# Minibinder mutations against a Geomicrobium nucleoside triphosphate pyrophosphatase

The target is a nucleoside triphosphate pyrophosphatase from Geomicrobium.

Target sequence: MKLILASKSPRRIQLLEEMGYEFEIRTRSVKECFDDTSSSNEKAVRLAKEKAVAQRDALKENEVILTADTIVDGGKMLGKPKTKEEAKQMLRTLSGSTHRVVTGVYIGSFLTHVQFSVETIVHFKLLTEVEVNHYTNTKEPYDKAGAYGINGYAALFIDRIEGDYYNVVGLPLSRVYKELQTFGVVPTWAQDE

Starting binder sequence: SEEMRALFQRHVRNAREVFRRQGLLDTPEGRARYERVMRTMEAAYEAHRDKTIDELRKVIFLD

Co-folded model of the target and the binder:
């Protein structure tokens, strides 16, 4: 089976490469449909599934599609900031508090599919206004839910996490590995010659 | 259809071989996972057995 990653996320691409997966990147534009009554877990899974649905016309018989979507939930869902001021407000919300990082995952082939979510709890230190200003002057906030990435400068803001670190980066690797086995996809180092 | 039968047989063969090579059939948990996968594939085949692959492609992931 051939793995298709339906994501342009540099972090998800890097994670799968580092674990020794071979895959093709294939993406489509997807319009988001929101339901205000959905939990962060349900929304993350639905958004991931919508990415797979958008590509079903290109799916080949030997392909397995992997999609994911990550939500930062700090009492309300925090998307990607559109402006520097929005990024500052998101960081002020997260400052000195705990929040949830939820990744929804969808994996599908012609005959089988699985969907699930993974949650990690992240503890932020109190941030000074100077720290918020310095960080939001970098490029890091603007392509990430919650205006931060654990795998960059914001590592200095995190006291601890409860759960899967890689889930916060963008993909819950241990759970994805377990589920991909059922689709006949394993890393290159985990195969017999 | 013959296409659906061929698709089903290829997916079953691939799953069995991977579970065997990964040692997953050596544990009760791995065998239970294998059986769930087989039941899922059989249910999908039964639901779509009269379709062509192109017809199946139009409805996958929608349920």
């Amino acid at each position: 089976m051939k793995l298709i990653l339906a994501s342009k996320s540099p972090r998800r691409i890097q994670l799968l490469e580092e674990m020794g997966y071979e895959f093709e990147i294939r993406t489509r534009s997807v319009k988001e449909c929101f339901d205000d009554t959905s939990s962060s877990n349900e929304k993350a899974v639905r958004l991931a599934k919508e990415k797979a649905v958008a590509q079903r016309d290109a799916l080949k018989e030997n392909e397995v599609i992997l999609t994911a979507d990550t939500i930062v939930d700090g009492g309300k869902m925090l998307g990607k900031p559109k402006t520097k001021e929005e990024a500052k407000q998101m960081l002020r919300t997260l400052s000195g508090s705990t929040h949830r990082v939820v990744t929804g995952v969808y994996i599908g082939s012609f005959l089988t599919h699985v969907q699930f979510s993974v949650e990690t709890i992240v503890h932020f230190k109190l941030l000074t206004e100077v720290e918020v200003n310095h960080y939001t002057n970098t490029k890091e906030p603007y392509d990430k839910a919650g205006a931060y990435g654990i795998n960059g400068y914001a590592a200095l803001f995190i006291d601890r996490i409860e759960g899967d670190y890689y889930n916060v980066v963008g993909l819950p690797l241990s759970r994805v590995y377990k589920e991909l086995q059922t689709f006949g996809v394993v890393p290159t180092w985990a195969q017999d010659e | 259809s013959e296409e659906m039968r061929a698709l089903f047989q290829r997916h079953v063969r691939n799953a069995r071989e991977v579970f065997r090579r990964q040692g997953l059939l050596d544990t009760p948990e791995g065998r239970a996972r294998y059986e769930r996968v087989m039941r899922t594939m059989e249910a999908a085949y039964e639901a779509h057995r009269d379709k062509t692959i192109d017809e199946l492609r139009k409805v996958i992931f929608l349920d």

All structures and effects on binding described here are computational predictions, not measurements.

## E29K + I53L + F61S

E29K + I53L + F61S is predicted to bind far more loosely than the starting binder, which remains the working design. Phe61, in the binder's tail, lies against a largely nonpolar target patch that includes Ala52, Val53, Leu59, Ile65 and Tyr106. Serine is too small and polar to cover it, a likely source of the loss. The binder's Lys29 also gives up glutamate's salt bridge to target Lys178, while Leu53 keeps isoleucine's contacts.

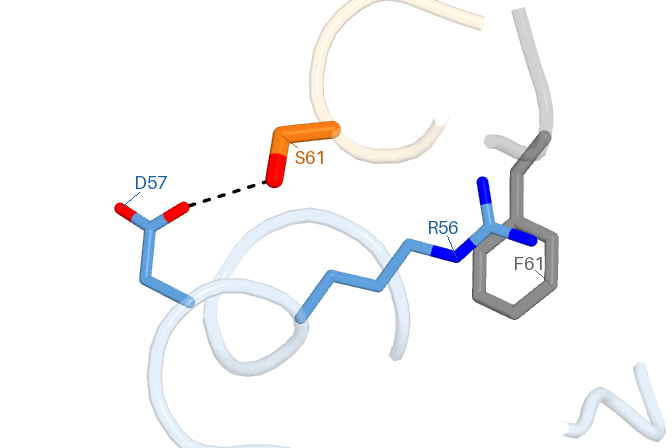
F61S near target Arg56 and Asp57, with the old binder laid onto the new pose; old side chains are gray, new ones orange and target residues blue. These views use one predicted model apiece and draw its polar contacts as dashes; a bond that most other predictions lack is treated as absent in the text.

## M4I + F19Y + I53P

M4I + F19Y + I53P makes the binder worse at binding in the model. In the binder's first helix, Tyr19 adds a hydrogen bond to target Thr182, and position 4 had little contact to lose. In the third helix, Pro53 only grazes target Glu61 and Phe110, where isoleucine rested. Proline also lacks a backbone amide hydrogen and may disturb that helix.

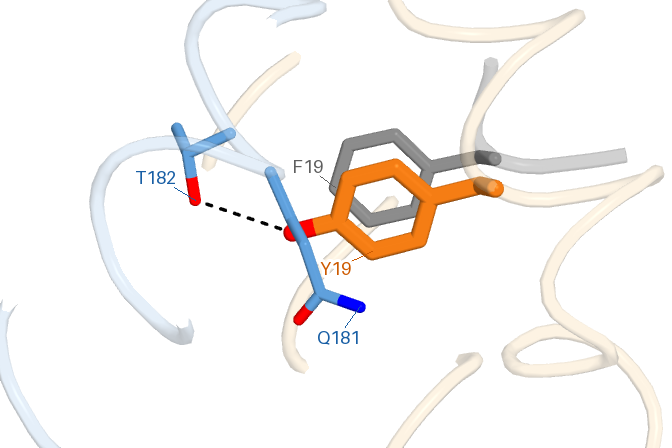
F19Y beside target Gln181 and Thr182.

## L7F + V18H + R33Y

L7F + V18H + R33Y seems to diminish predicted affinity sharply. The binder's Phe7 and His18 keep the partners of the residues they replace. The clearest change is in its second helix, where Arg33 hydrogen-bonds to target Gln181 and the backbone of Lys178. Tyrosine makes no lasting contact, suggesting that arginine's reach and hydrogen-bond donors matter here.

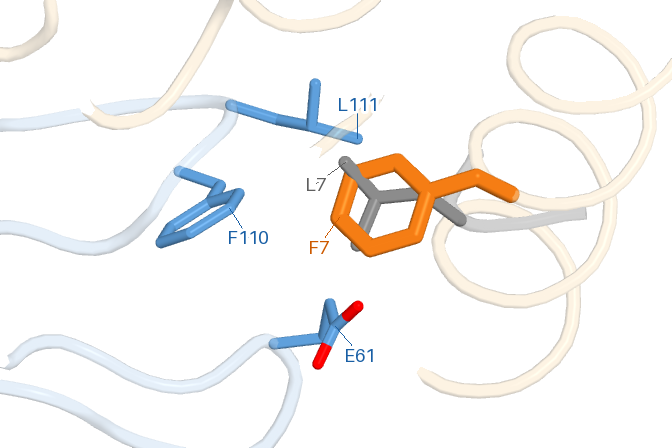
L7F against target Glu61, Phe110 and Leu111.

## A6R + H11L + V18A

The computed outcome for A6R + H11L + V18A, compared with the working design, is a wash, and the mutations are not kept. The binder's Leu11 retains histidine's packing on target Met1 and Leu111 but cannot hydrogen-bond to the Glu61 backbone. Binder Ala18 offers little contact and Arg6 stays off the target. New hydrogen bonds from binder Asn14 and Gln22 may offset the losses.

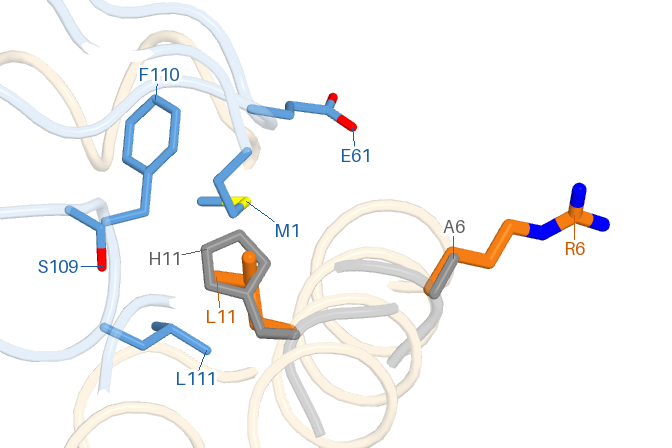
H11L and A6R, with target Met1, Glu61, Ser109, Phe110 and Leu111.

## F8Y + N14D + A44S

F8Y + N14D + A44S is predicted to be on par with the working design, which stays unchanged. The binder's Tyr8 lies on target Leu111 as phenylalanine did. Its Asp14 and Ser44 gain hydrogen bonds to the backbones of target Met1 and Leu111, respectively. Such bonds may merely replace bonds to water, which would explain the lack of benefit.

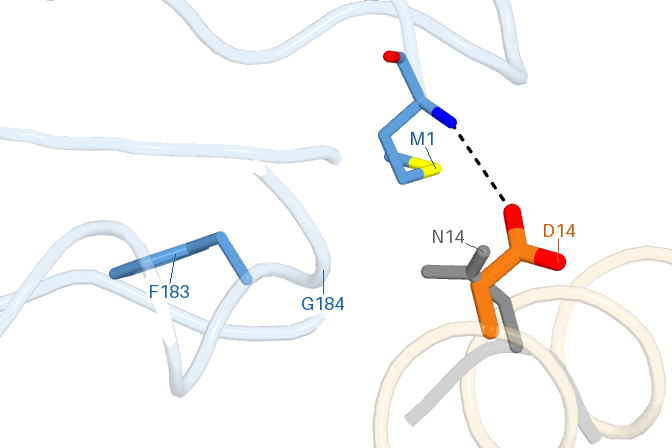
N14D with target Met1, Phe183 and Gly184.

## F19D + E29Y + L56I

F19D + E29Y + L56I makes the modelled binder bind much worse. Its Asp19, short and charged, loses the ring's contact with target Thr182, and its Tyr29 cannot form a salt bridge to target Lys178. Binder Ile56 still meets target Phe110, so the damage probably comes from the first two mutations, which loosen the hold on the same target helix.

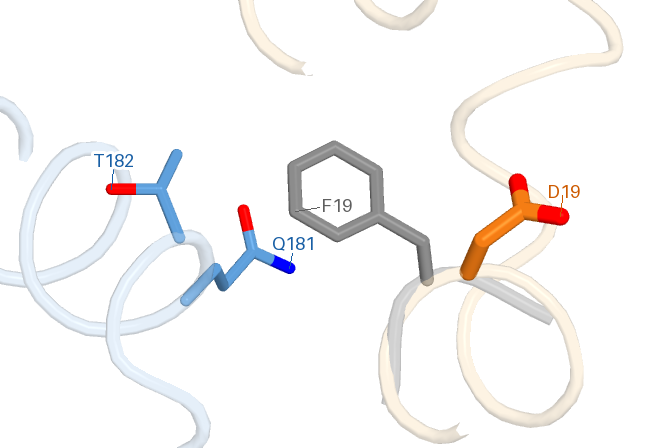
F19D near target Gln181 and Thr182.

## L7F + H11E + I60L

L7F + H11E + I60L appears to cut predicted affinity severely. The model cannot place this variant with confidence, so its contacts cannot be read. In the working design, binder Leu7 and His11 both touch target Glu61, and Ile60 rests on target Phe110. A glutamate at position 11 might repel Glu61, but that is conjecture.

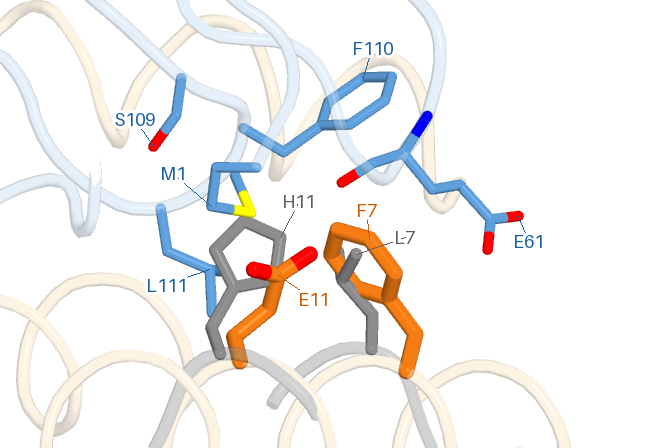
H11E and L7F, laid onto the earlier design's pose, near target Met1, Glu61, Phe110 and Leu111.

## F19H + I60Y + L62Y

For F19H + I60Y + L62Y, the computed result against the working design is a large loss. The binder's His19 still touches target Thr182, but its tail changes partners. Tyr60 keeps target Phe110 while trading Arg56 and Leu59 for Ser109, and Tyr62 leaves the leucine's place on target Val53 and Arg56. The added rings may be too bulky for the tail's original fit.

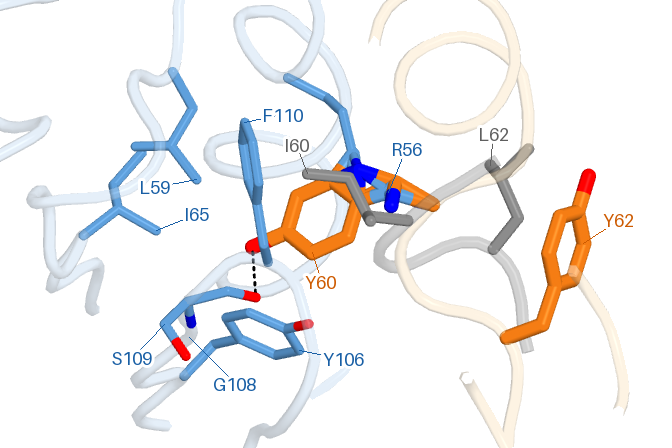
I60Y and L62Y, with target residues including Arg56, Leu59, Ser109 and Phe110.

## L7Q + R21K + R57H

L7Q + R21K + R57H is predicted to bind far less tightly than the working design. The binder's polar Gln7 loses leucine's packing on target Glu61, Phe110 and Leu111. Its His57 finds other backbone hydrogen bonds but gives up arginine's bond to target Leu59 and contact with Asp57. Either change could be costly, whereas binder Arg21 only brushed the target to begin with.

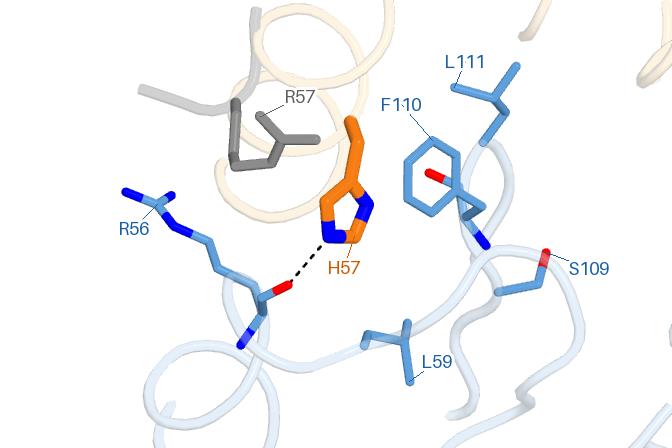
R57H near target Arg56, Leu59 and Phe110, with the old binder laid onto the new pose.

## F8Y + A15T + Q22M

F8Y + A15T + Q22M makes the binder bind better in the prediction, and this variant becomes the working design. All three mutations lie in the binder's first helix. Thr15 reaches target Thr182 and hydrogen-bonds to its backbone, where alanine made no lasting contact. Met22 exchanges glutamine's hydrogen bond for packing on target Ala190 and keeps Val186, both suitable partners for a nonpolar chain. Tyr8 only skims target Leu111. The gain comes despite the loss of binder Glu29's salt bridge, so that pairing appears dispensable here.

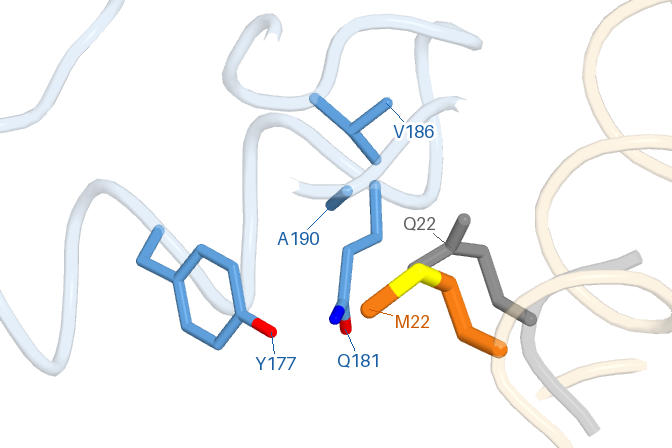
Q22M with target Tyr177, Gln181, Val186 and Ala190.

## R10E + A44H + I60T

R10E + A44H + I60T seems to leave predicted affinity intact and is not carried forward. The binder's Glu10 loses arginine's salt bridge to target Glu61, while its His44 adds a hydrogen bond to the target's Phe110 backbone. Binder Thr60, branched like isoleucine but smaller, keeps target Phe110 and releases Arg56. These changes may be individually minor or may cancel.

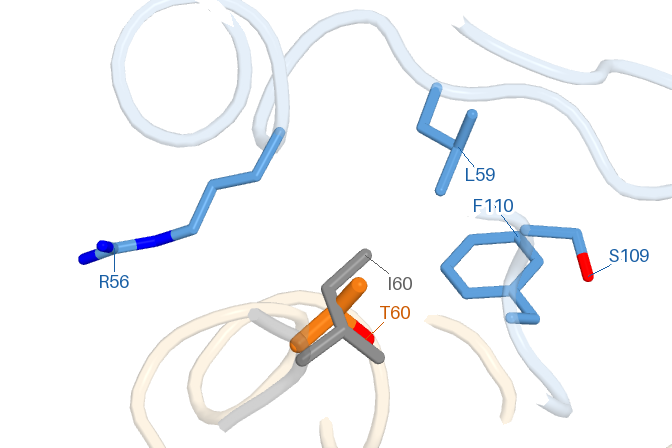
I60T with target Arg56, Leu59, Ser109 and Phe110.

## T15A + V18A + M22Q

Measured against the working design in the model, T15A + V18A + M22Q is a wash and is set aside. The binder's Ala15 loses the hydrogen bond to target Thr182, Ala18 pulls back from target Gln181, Gly184 and Val186, and Gln22 loses target Ala190. The contacts do not explain why this costs so little. Since two of these mutations undo part of the earlier gain, neither Thr15 nor Met22 can safely be credited with it.

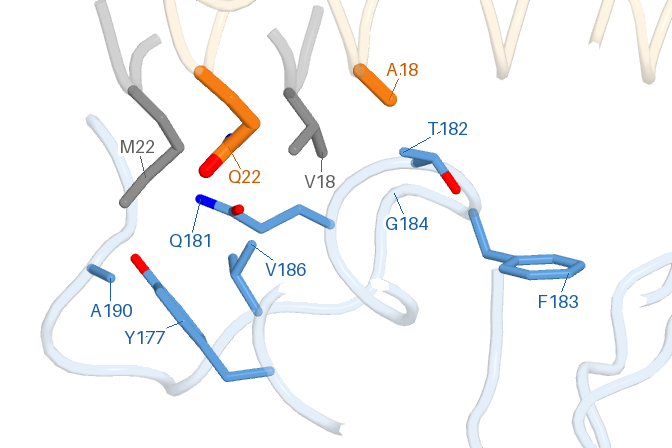
M22Q and V18A, with target residues including Gln181, Gly184, Val186 and Ala190.

## R21A + R57F + L62S

R21A + R57F + L62S is expected to bind much more loosely than the working design. The binder's Phe57 preserves arginine's packing but cannot donate its hydrogen bonds to the backbones of target Arg56 and Leu59. Binder Ser62 hydrogen-bonds to target Arg56 but surrenders leucine's packing there and on Val53. Binder Arg21 was marginal, so the other two mutations are the likelier causes.

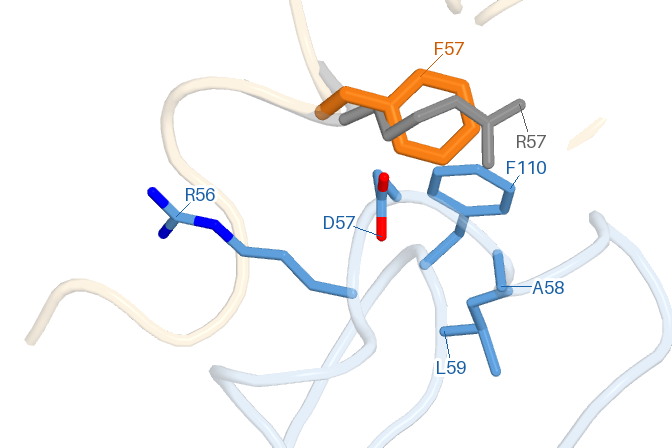
R57F with target Arg56, Asp57, Ala58, Leu59 and Phe110.

## A44D + F61L + L62Q

A44D + F61L + L62Q makes predicted binding far worse. The binder's Leu61 covers much of phenylalanine's patch but misses target Val53 and Ser109, and its Gln62 no longer rests on target Val53 or Arg56. Binder Asp44 gains a hydrogen bond to target Thr112 but puts a charge against nonpolar Leu111. Both the thinner tail packing and that charge may contribute.

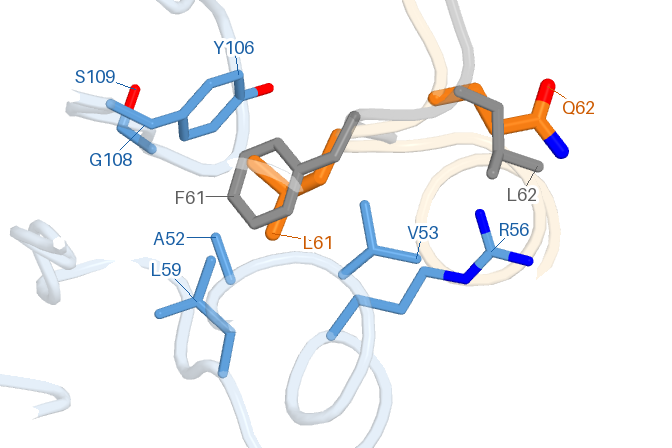
F61L and L62Q, with target residues including Val53, Arg56, Leu59 and Tyr106.

## V37A + M41L + I60T

V37A + M41L + I60T appears to leave computed affinity unchanged, so the working design stands. In the binder's second helix, Ala37 loses most of valine's contact with target Thr182, while Leu41 keeps target Leu111 and adds Thr112, perhaps in compensation. Binder Thr60 again holds target Phe110, which suggests that a compact side chain can suffice there.

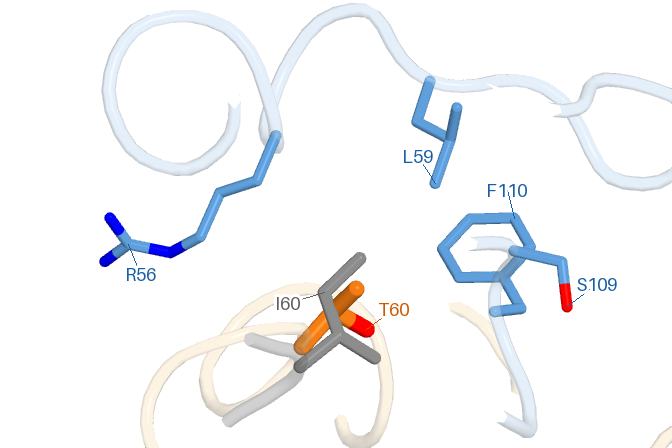
I60T beside target Arg56, Leu59, Ser109 and Phe110.

## V37Q + T40R + R49K

The predicted outcome for V37Q + T40R + R49K, relative to the working design, is a gain, and all three mutations are kept. The binder's Gln37 preserves valine's packing on target Thr182, extends to Thr112, and hydrogen-bonds to Thr112 and the Thr182 backbone. Binder Arg40 lies on target Thr112, which threonine only grazed, and bonds to the His113 backbone. These longer polar chains plausibly help by reaching target groups that the short ones could not. Binder position 49 stays off the target, although a salt bridge appears elsewhere, between binder Arg20 and target Asp192.

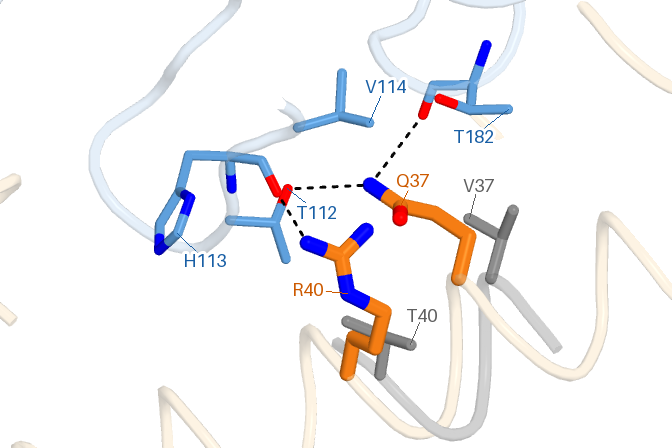
V37Q and T40R with target Thr112, His113, Val114 and Thr182.

## The final design

The best design carries F8Y + A15T + Q22M + V37Q + T40R + R49K. Its interface is modelled with confidence, and it is predicted to bind far better than the starting binder.

Final binder sequence: SEEMRALYQRHVRNTREVFRRMGLLDTPEGRARYERQMRRMEAAYEAHKDKTIDELRKVIFLD

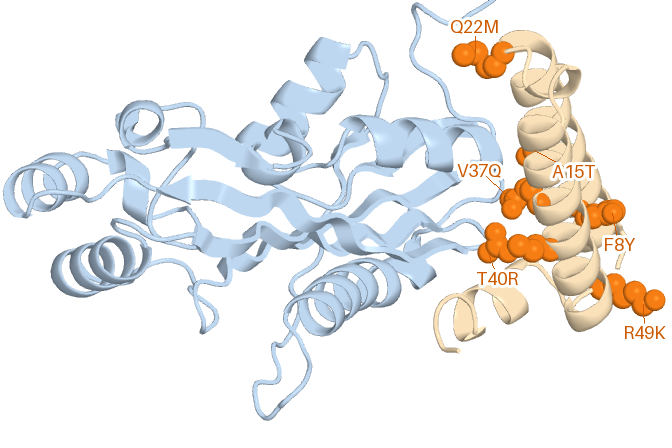
The final complex, with the target pale blue, the binder pale orange and side chains that differ from the start as orange spheres.

## What the target wants from a binder

Because the mutations come in groups, preferences at single positions are inferences. In the binder's tail, the predictions favor Phe61 on the target patch around Val53, Leu59 and Tyr106, with nonpolar Leu62 alongside and a compact isoleucine or threonine at position 60. Nearby, they favor Arg57 for its hydrogen bonding to the target backbone.

In the binder's first helix, they favor Leu7 against target Phe110 and Phe19 against target Thr182; every variant replacing either is predicted to bind worse. Positions 15, 18 and 22 appear more forgiving. In the second helix, they favor long hydrogen-bonding side chains: Arg33 toward target Lys178 and Gln181, and Gln37 and Arg40 toward target Thr112, His113 and Thr182.

The predictions argue against shrinking binder Phe61, adding rings at positions 60 and 62, putting proline at 53, or placing acidic residues at 11, 19 or 44. Added hydrogen bonds look most useful when the existing packing is preserved.